# Redesigning a nanobody against a VOC domain-containing protein

Our target was a VOC domain-containing protein from Actinomycetota: MLVGLGHVDLVCRDLERSLAFYASVLGPLGLQPPVLFEGERGEQIHYLRFPTAGSGSLGLRQAQEKQAFELYAPGLHHLAFRVESEADVEAAHAAAVDAGAEVLHAPRRWPEYHPTYFATFFLDPDGFRVEVASRGDARLV

We started from this nanobody, numbered sequentially along its chain: QVQLVESGGALVQPGGSLRLSCAASGFTIKYKILRWYRQAPGKEREWVAGMIAFINSTSYEDSVKGRFTISRDDARNTVYLQMNSLKPEDTAVYYCNVLAYRDYWGQGTQVTVSS

Predicted starting complex, target first:
Amino acid sequence: MLVGLGHVDLVCRDLERSLAFYASVLGPLGLQPPVLFEGERGEQIHYLRFPTAGSGSLGLRQAQEKQAFELYAPGLHHLAFRVESEADVEAAHAAAVDAGAEVLHAPRRWPEYHPTYFATFFLDPDGFRVEVASRGDARLV
Amino acid sequence: QVQLVESGGALVQPGGSLRLSCAASGFTIKYKILRWYRQAPGKEREWVAGMIAFINSTSYEDSVKGRFTISRDDARNTVYLQMNSLKPEDTAVYYCNVLAYRDYWGQGTQVTVSS
């Protein structure tokens, strides 16, 4: 039985900067400290587990090439981190602002998805789009 | 407005001690990477000490290891550098740096170690 997404690994131009960013934004919401692994190319990988057991992790790896992230090239468009409440979405937004990130959308409702869908969008240090969203336990649209 | 303000720099004799402070305003330091750098006259700025505040992990440049201690007070939003057993080669302007999405820098505080 499928249980969920195990992890997503992001390739970062500056691993230390990205670690600081995600720790700043998601650490207050329970993102766990990194556990270190070695990748197949000898790179150091930081895995930050989500607070709920078995809910997965975020991986961060140092880029070995200088190519910039391209949002609408084939690949990944964005990641959404699910949080428990609208207050958590507000906290993530406040932390992103505190960190100096570019905010794409301040926290608001997105009723076209669900009546209680509440989300904020901002960029990470590589220009990668990040969403933090909550929704009630109501049925999906 | 984001601001870092260093203080505590002074003239001291060799073997003396100083505690530098870096007060942050306009953001919080609790989940950020905290660093101290220094720049001696005629030299490039060099890294001295760092802390990943999120996990309380500290690291030091070899020549200061065992003599300098980086720390923080989250309630006062302040980073510290305790400097013991100071030597003339520790003479420099000391800079606080905080890393998250961007680097933030203070204006520096002068430390002079001379007999």
């Amino acid at each position: 039985m499928l249980v969920g997404l195990g992890h997503v690994d992001l390739v970062c131009r500056d691993l230390e900067r990205s670690l600081a960013f995600y720790a700043s934004v998601l650490g207050p919401l329970g993102l766990q400290p990194p556990v270190l692994f070695e990748g197949e190319r000898g790179e150091q990988i930081h895995y930050l587990r989500f607070p709920t057991a078995g809910s997965g992790s975020l991986g961060l790896r140092q880029a070995q090439e200088k190519q910039a992230f391209e949002l609408y090239a084939p690949g990944l468009h964005h990641l959404a981190f699910r949080v428990e409440s609208e207050a958590d979405v507000e906290a993530a937004h406040a932390a992103a602002v505190d960190a100096g990130a570019e905010v794409l959308h301040a926290p608001r409702r997105w009723p076209e998805y669900h009546p209680t869908y509440f989300a904020t969008f901002f960029l990470d240090p590589d220009g990668f789009r990040v969403e933090v969203a909550s929704r009630g336990d109501a049925r999906l649209v | 407005q984001v601001q870092l303000v260093e203080s505590g720099g002074a003239l001291v004799q060799p073997g003396g001690s100083l505690r530098l402070s870096c007060a942050a305003s306009g953001f919080t330091i609790k989940y950020k990477i905290l660093r101290w750098y220094r720049q001696a006259p005629g030299k490039e700025r060099e890294w001295v000490a760092g802390m990943i505040a999120f996990i309380n992990s500290t690291s030091y440049e070899d020549s200061v290891k065992g003599r300098f201690t980086i720390s923080r007070d989250d309630a006062r939003n302040t980073v510290y550098l305790q400097m013991n057993s100071l030597k003339p080669e520790d003479t420099a302007v000391y800079y606080c740096n905080v890393l998250a999405y961007r680097d933030y820098w203070g204006q520096g505080t002068q430390v002079t170690v001379s007999s």

Every structure and outcome here was predicted by computation rather than measured.

## 1. D103Q

We began with D103Q, in the binder's CDR3, where the aspartate formed a salt bridge with target R17. Following this substitution, the complex showed greatly impaired predicted binding, with no reliable pose. Glutamine is neutral, so the lost charge pairing was the likely cause.

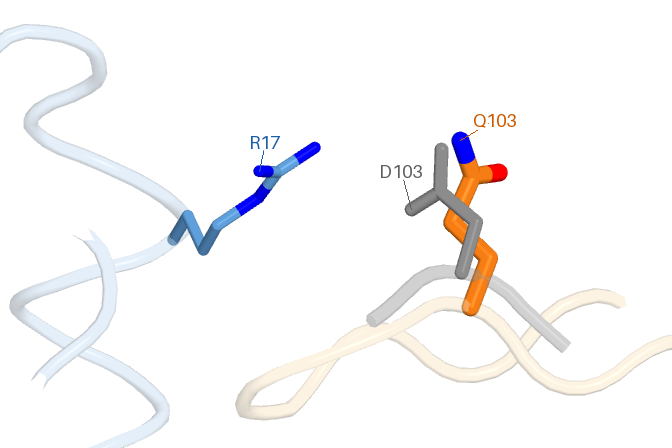
D103Q beside target R17, with the old side chain gray, the new one orange and the target's residues blue. In every panel, a dashed line is a polar contact in that particular model; the text goes by what most predictions agree on, which may be fewer bonds.

## 2. A100R

Next came A100R, replacing a binder alanine that rested against target A99. With arginine in place, the target was predicted to be engaged far worse than by the running best, still our starting design. The binder's placement became uncertain, perhaps because a long, charged side chain lacked room.

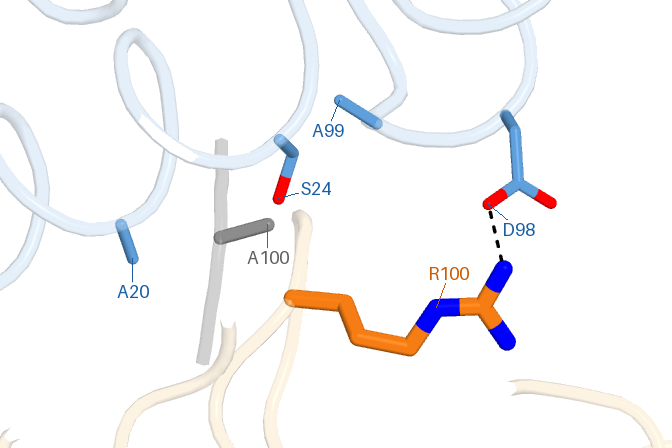
A100R with target A20, S24, D98 and A99.

## 3. L99V

L99V shortened a CDR3 leucine that lay against target E16 and R17, on a helix. Computationally, this mutant bound favorably compared with the running best, and took its place. Valine kept only the R17 contact, while in CDR2, binder I52 reached target E16 and binder I55 reached target L19. The smaller side chain may have let that loop settle against the helix.

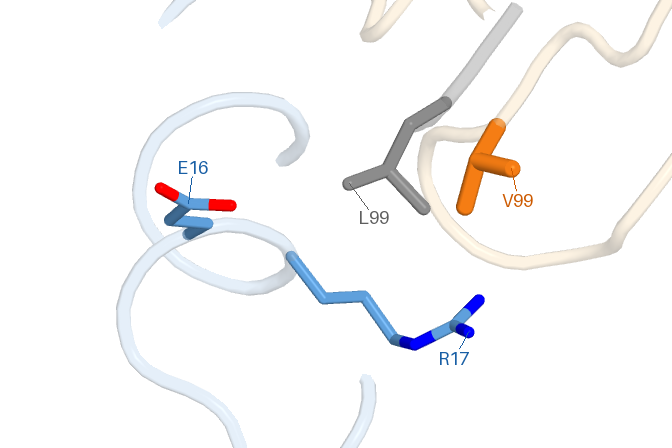
L99V beside target E16 and R17.

## 4. Y104R

Y104R changed a CDR3 tyrosine that only grazed target D98, A99 and G100. This binder was predicted to underperform the running best by a wide margin, and had no dependable pose. Such faint contacts did not explain so large a loss.

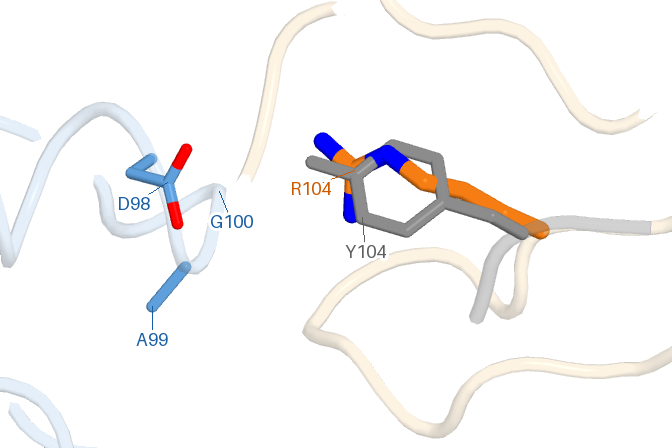
Y104R, overlaid on the earlier pose, with target D98, A99 and G100.

## 5. A100I

A100I took us back to the binder alanine beside target A99. Following this substitution, the binder was predicted to bind far more weakly, and could not be placed with confidence. Both a hydrophobic and a charged replacement had now fared badly, which suggested a limit on size.

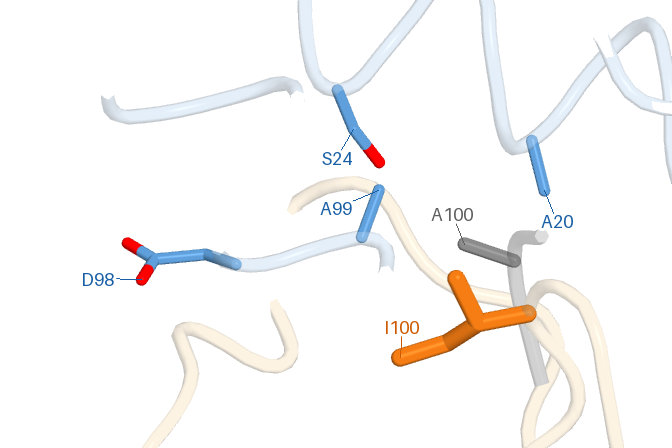
A100I with target A20, S24, D98 and A99.

## 6. Y101D

What about Y101D? This CDR3 tyrosine lay against target F21, A99 through A101 and L123 through P125, with backbone hydrogen bonds to target R17 and A99. Under the substitution, predicted affinity fell steeply, and no clear pose emerged. A short, charged aspartate probably could not cover the broad surface that the ring had occupied.

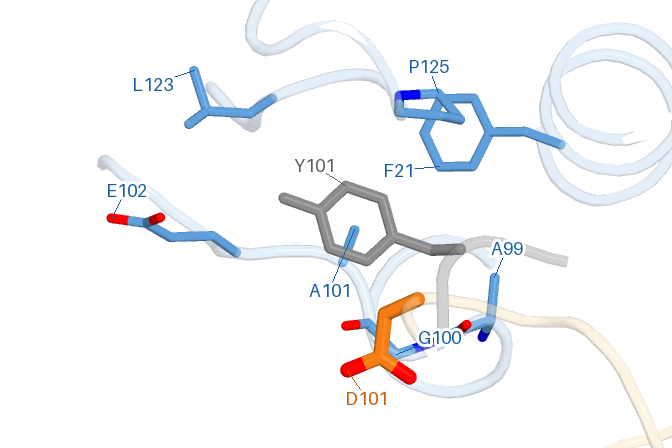
Y101D, overlaid on the earlier pose, with target residues including F21, A99, L123 and P125.

## 7. Y31F and Y101F

Here two binder tyrosines lost their hydroxyls: Y31F in CDR1, against target A23, S24 and P28, and Y101F, in the patch around target F21. Following both substitutions, the modelled complex showed severely impaired binding, and its arrangement was uncertain. Keeping the rings was apparently insufficient, but we could not tell which hydroxyl mattered, or whether both did.

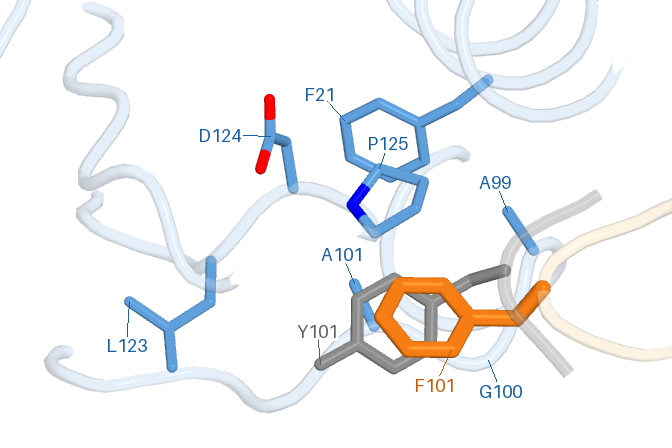
Y101F with target residues including F21, L123, D124 and P125.

## 8. F54A and V99L

F54A removed a CDR2 ring touching target L19, A23, P33, P34 and L48, while V99L restored the binder's leucine beside target R17. With both in place, predicted engagement was far worse than for the running best, with no trustworthy pose. Lost hydrophobic packing was a plausible cause, although this mutant also undid our earlier gain.

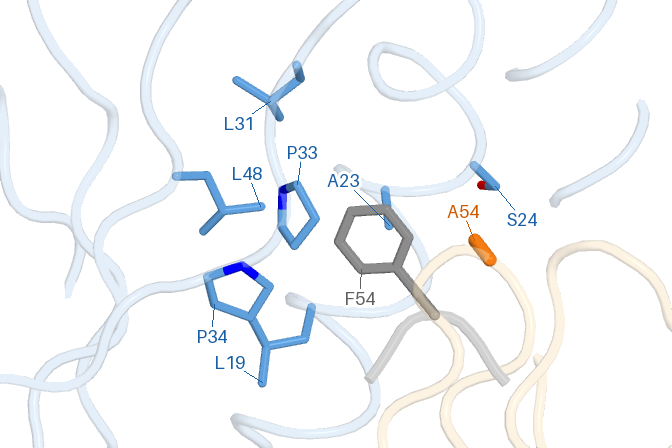
F54A with target residues including L19, A23, P33, P34 and L48.

## 9. Y31F and I33W

This mutant combined Y31F, beside target A23, S24 and P28, with I33W, at a CDR1 isoleucine touching target E16 and A20. Computationally, it bound very unfavorably compared with the running best, leaving no reliable contacts to read. Tryptophan may have crowded the helix, but Y31F could also have been responsible.

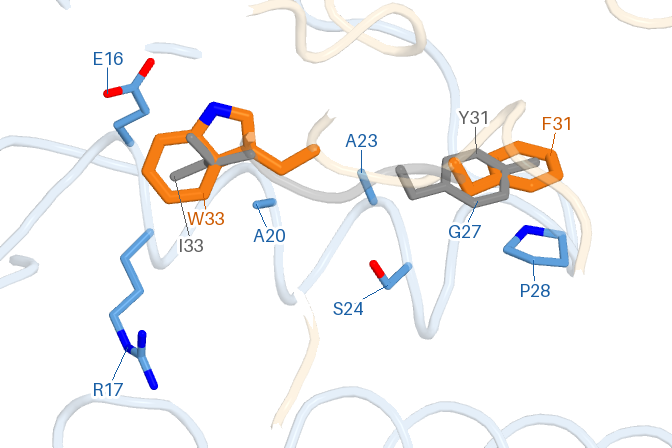
Y31F and I33W with target residues including E16, A20, A23, S24 and P28.

## 10. R102G

R102G removed the side chain of a CDR3 arginine that touched target G100 and shared a backbone hydrogen bond with target A99. The mutant fell far short of the running best in predicted binding, and its pose was unresolved. Glycine can still make backbone bonds, so added loop flexibility or lost side-chain contact seemed the likelier explanation.

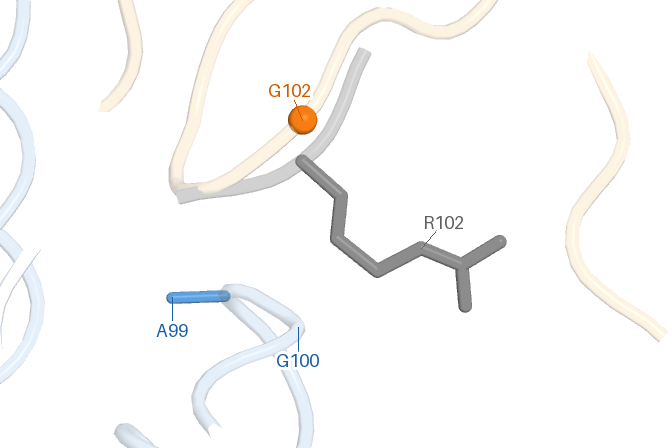
R102G beside target A99 and G100.

## 11. K32V

K32V replaced a CDR1 lysine that formed a salt bridge with target D98 and leaned on target A99. Following this substitution, the binder was expected to bind much more weakly, and no convincing pose was found. Short, neutral valine could not replace that charge pair, which probably explained the loss.

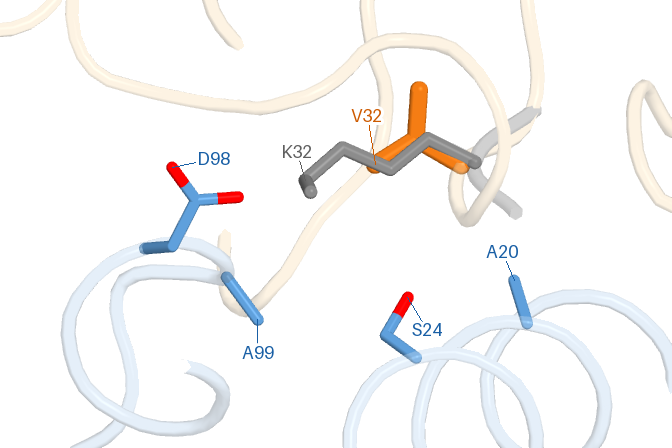
K32V, overlaid on the earlier pose, with target A20, S24, D98 and A99.

## 12. Y31L and I33N

Staying in CDR1, Y31L replaced the tyrosine against target A23, S24 and P28, and I33N the isoleucine against target E16 and A20. Under this pair, predicted affinity went up, and both joined L99V in the running best.

Leucine kept the tyrosine's partners, while asparagine still touched target A20 and hydrogen-bonded to the backbone of target E16. Binder F54 also gained target G27 and Q32, although binder I55 lost target L19. The new hydrogen bond may have helped, but neither substitution was tested alone.

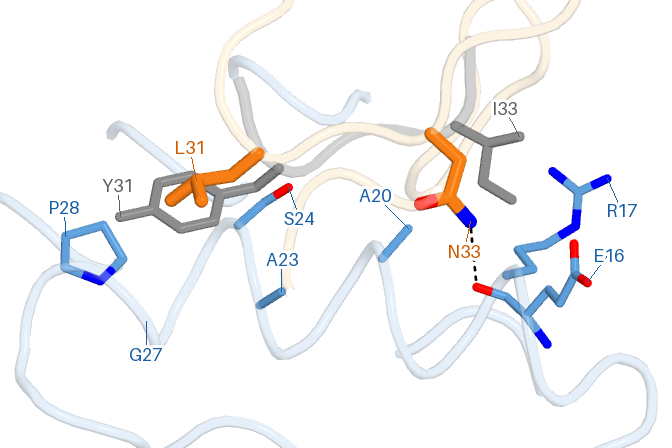
Y31L and I33N with target residues including E16, A20, A23, S24 and P28.

## 13. R35Y and F54T

R35Y changed the CDR1 arginine salt-bridged to target E16, and F54T the CDR2 ring against target A23, G27, Q32 through P34 and L48. Following these substitutions, the complex showed much poorer computed binding, with no secure placement. The lost charge pair, the lost ring or both could have been to blame.

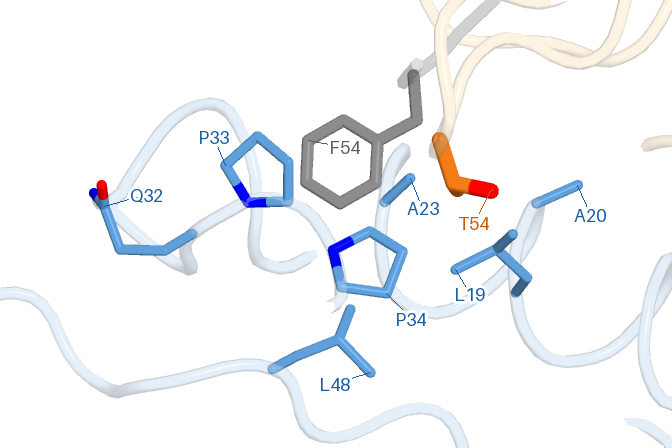
F54T, overlaid on the earlier pose, with target residues including A23, Q32, P33, P34 and L48.

## 14. R102K

R102K exchanged one positive side chain for another in CDR3. By now, the arginine touched target G100 and hydrogen-bonded to its backbone. With lysine in place, the target was predicted to be engaged better, and this mutant became the running best.

Binder K102 made a backbone-to-backbone hydrogen bond with target A99, while binder Y101 lost its equivalent bond and binder A100 lost contact with that residue. Lysine may have let the loop reseat itself without the looseness of glycine, though this trade of contacts did not clearly explain the gain.

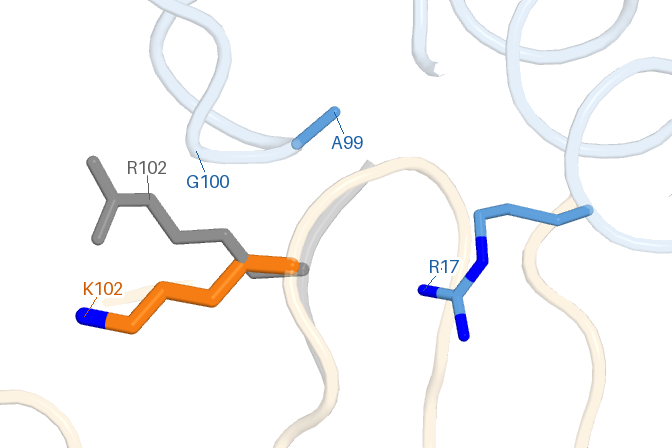
R102K with target R17, A99 and G100.

## 15. A100E

A100E replaced the CDR3 alanine, which now sat against target A20. Computationally, this binder compared very unfavorably with the running best, and its position was poorly defined. Repulsion from target D98 was possible, but crowding would account for arginine, isoleucine and glutamate alike.

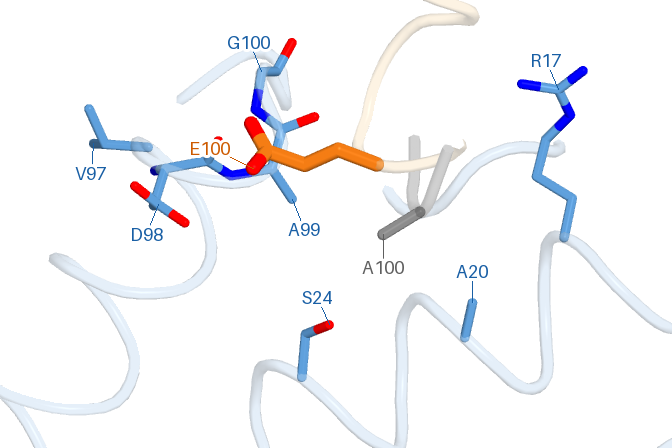
A100E, overlaid on the earlier pose, with target residues including A20, S24, D98 and A99.

## 16. L31Y and K32V

L31Y restored the binder's tyrosine where leucine touched target A23, S24 and P28, and K32V replaced the lysine paired with target D98. This binder was predicted to underperform the running best badly, without a credible pose. K32V had been very costly alone, so the missing salt bridge may have sufficed, leaving the role of L31Y unclear.

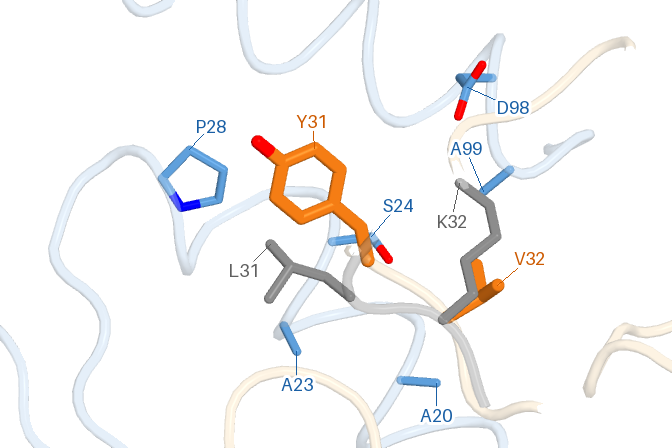
L31Y and K32V, overlaid on the earlier pose, with target residues including A23, S24, P28 and D98.

## 17. D103Y

D103Y put an aromatic ring where the binder's aspartate paired with target R17. Following this substitution, modelled binding was far weaker, and the new contacts could not be established. Tyrosine, like glutamine, lacks a negative charge, which again pointed to the salt bridge.

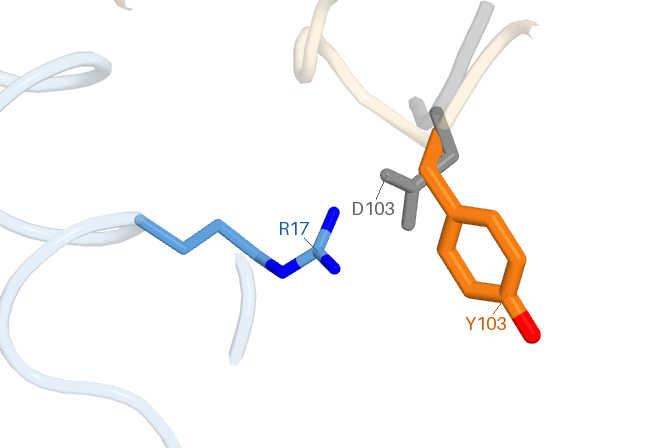
D103Y, overlaid on the earlier pose, beside target R17.

## What this target wanted from a binder

So where did we end up? The overall best carried Y31L, I33N, L99V and R102K: QVQLVESGGALVQPGGSLRLSCAASGFTIKLKNLRWYRQAPGKEREWVAGMIAFINSTSYEDSVKGRFTISRDDARNTVYLQMNSLKPEDTAVYYCNVVAYKDYWGQGTQVTVSS

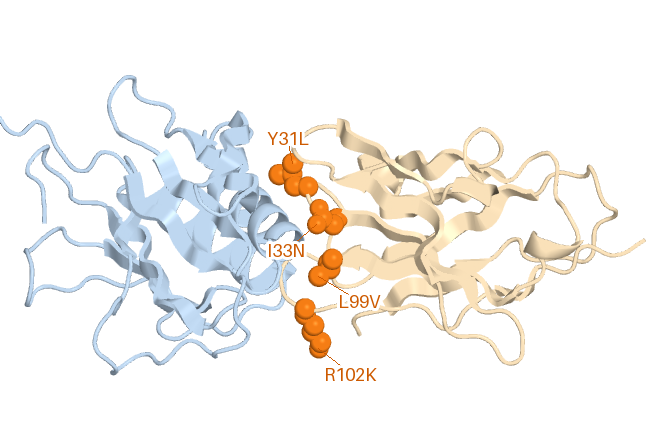
The final complex, with the target pale blue, the binder pale orange and the side chains that differ from the start as orange spheres.

Its predicted binding was far better than the starting design's, although confidence in the modelled interface was only moderate.

The predictions favored, first, complementary charges: binder D103 opposite target R17, and binder K32 opposite target D98. Binder R35 paired with target E16 and probably belonged with them, though it was never changed alone.

Second, they favored keeping aromatic rings over the broad patches, with binder Y101 by target F21 and P125, and binder F54 by target P33, P34 and L48. The outcomes supporting F54 came only from double mutants. Binder Y104 was also better kept than turned into arginine, despite its slight contact.

Third, they favored modest side chains along the target helix: valine at binder position 99, alanine at 100, and leucine at 31 together with asparagine at 33. At binder position 102, lysine did better than arginine.

The changes to avoid, on these predictions, were neutralizing the salt bridges, removing the rings from those broad patches, enlarging binder A100 and putting glycine at binder position 102.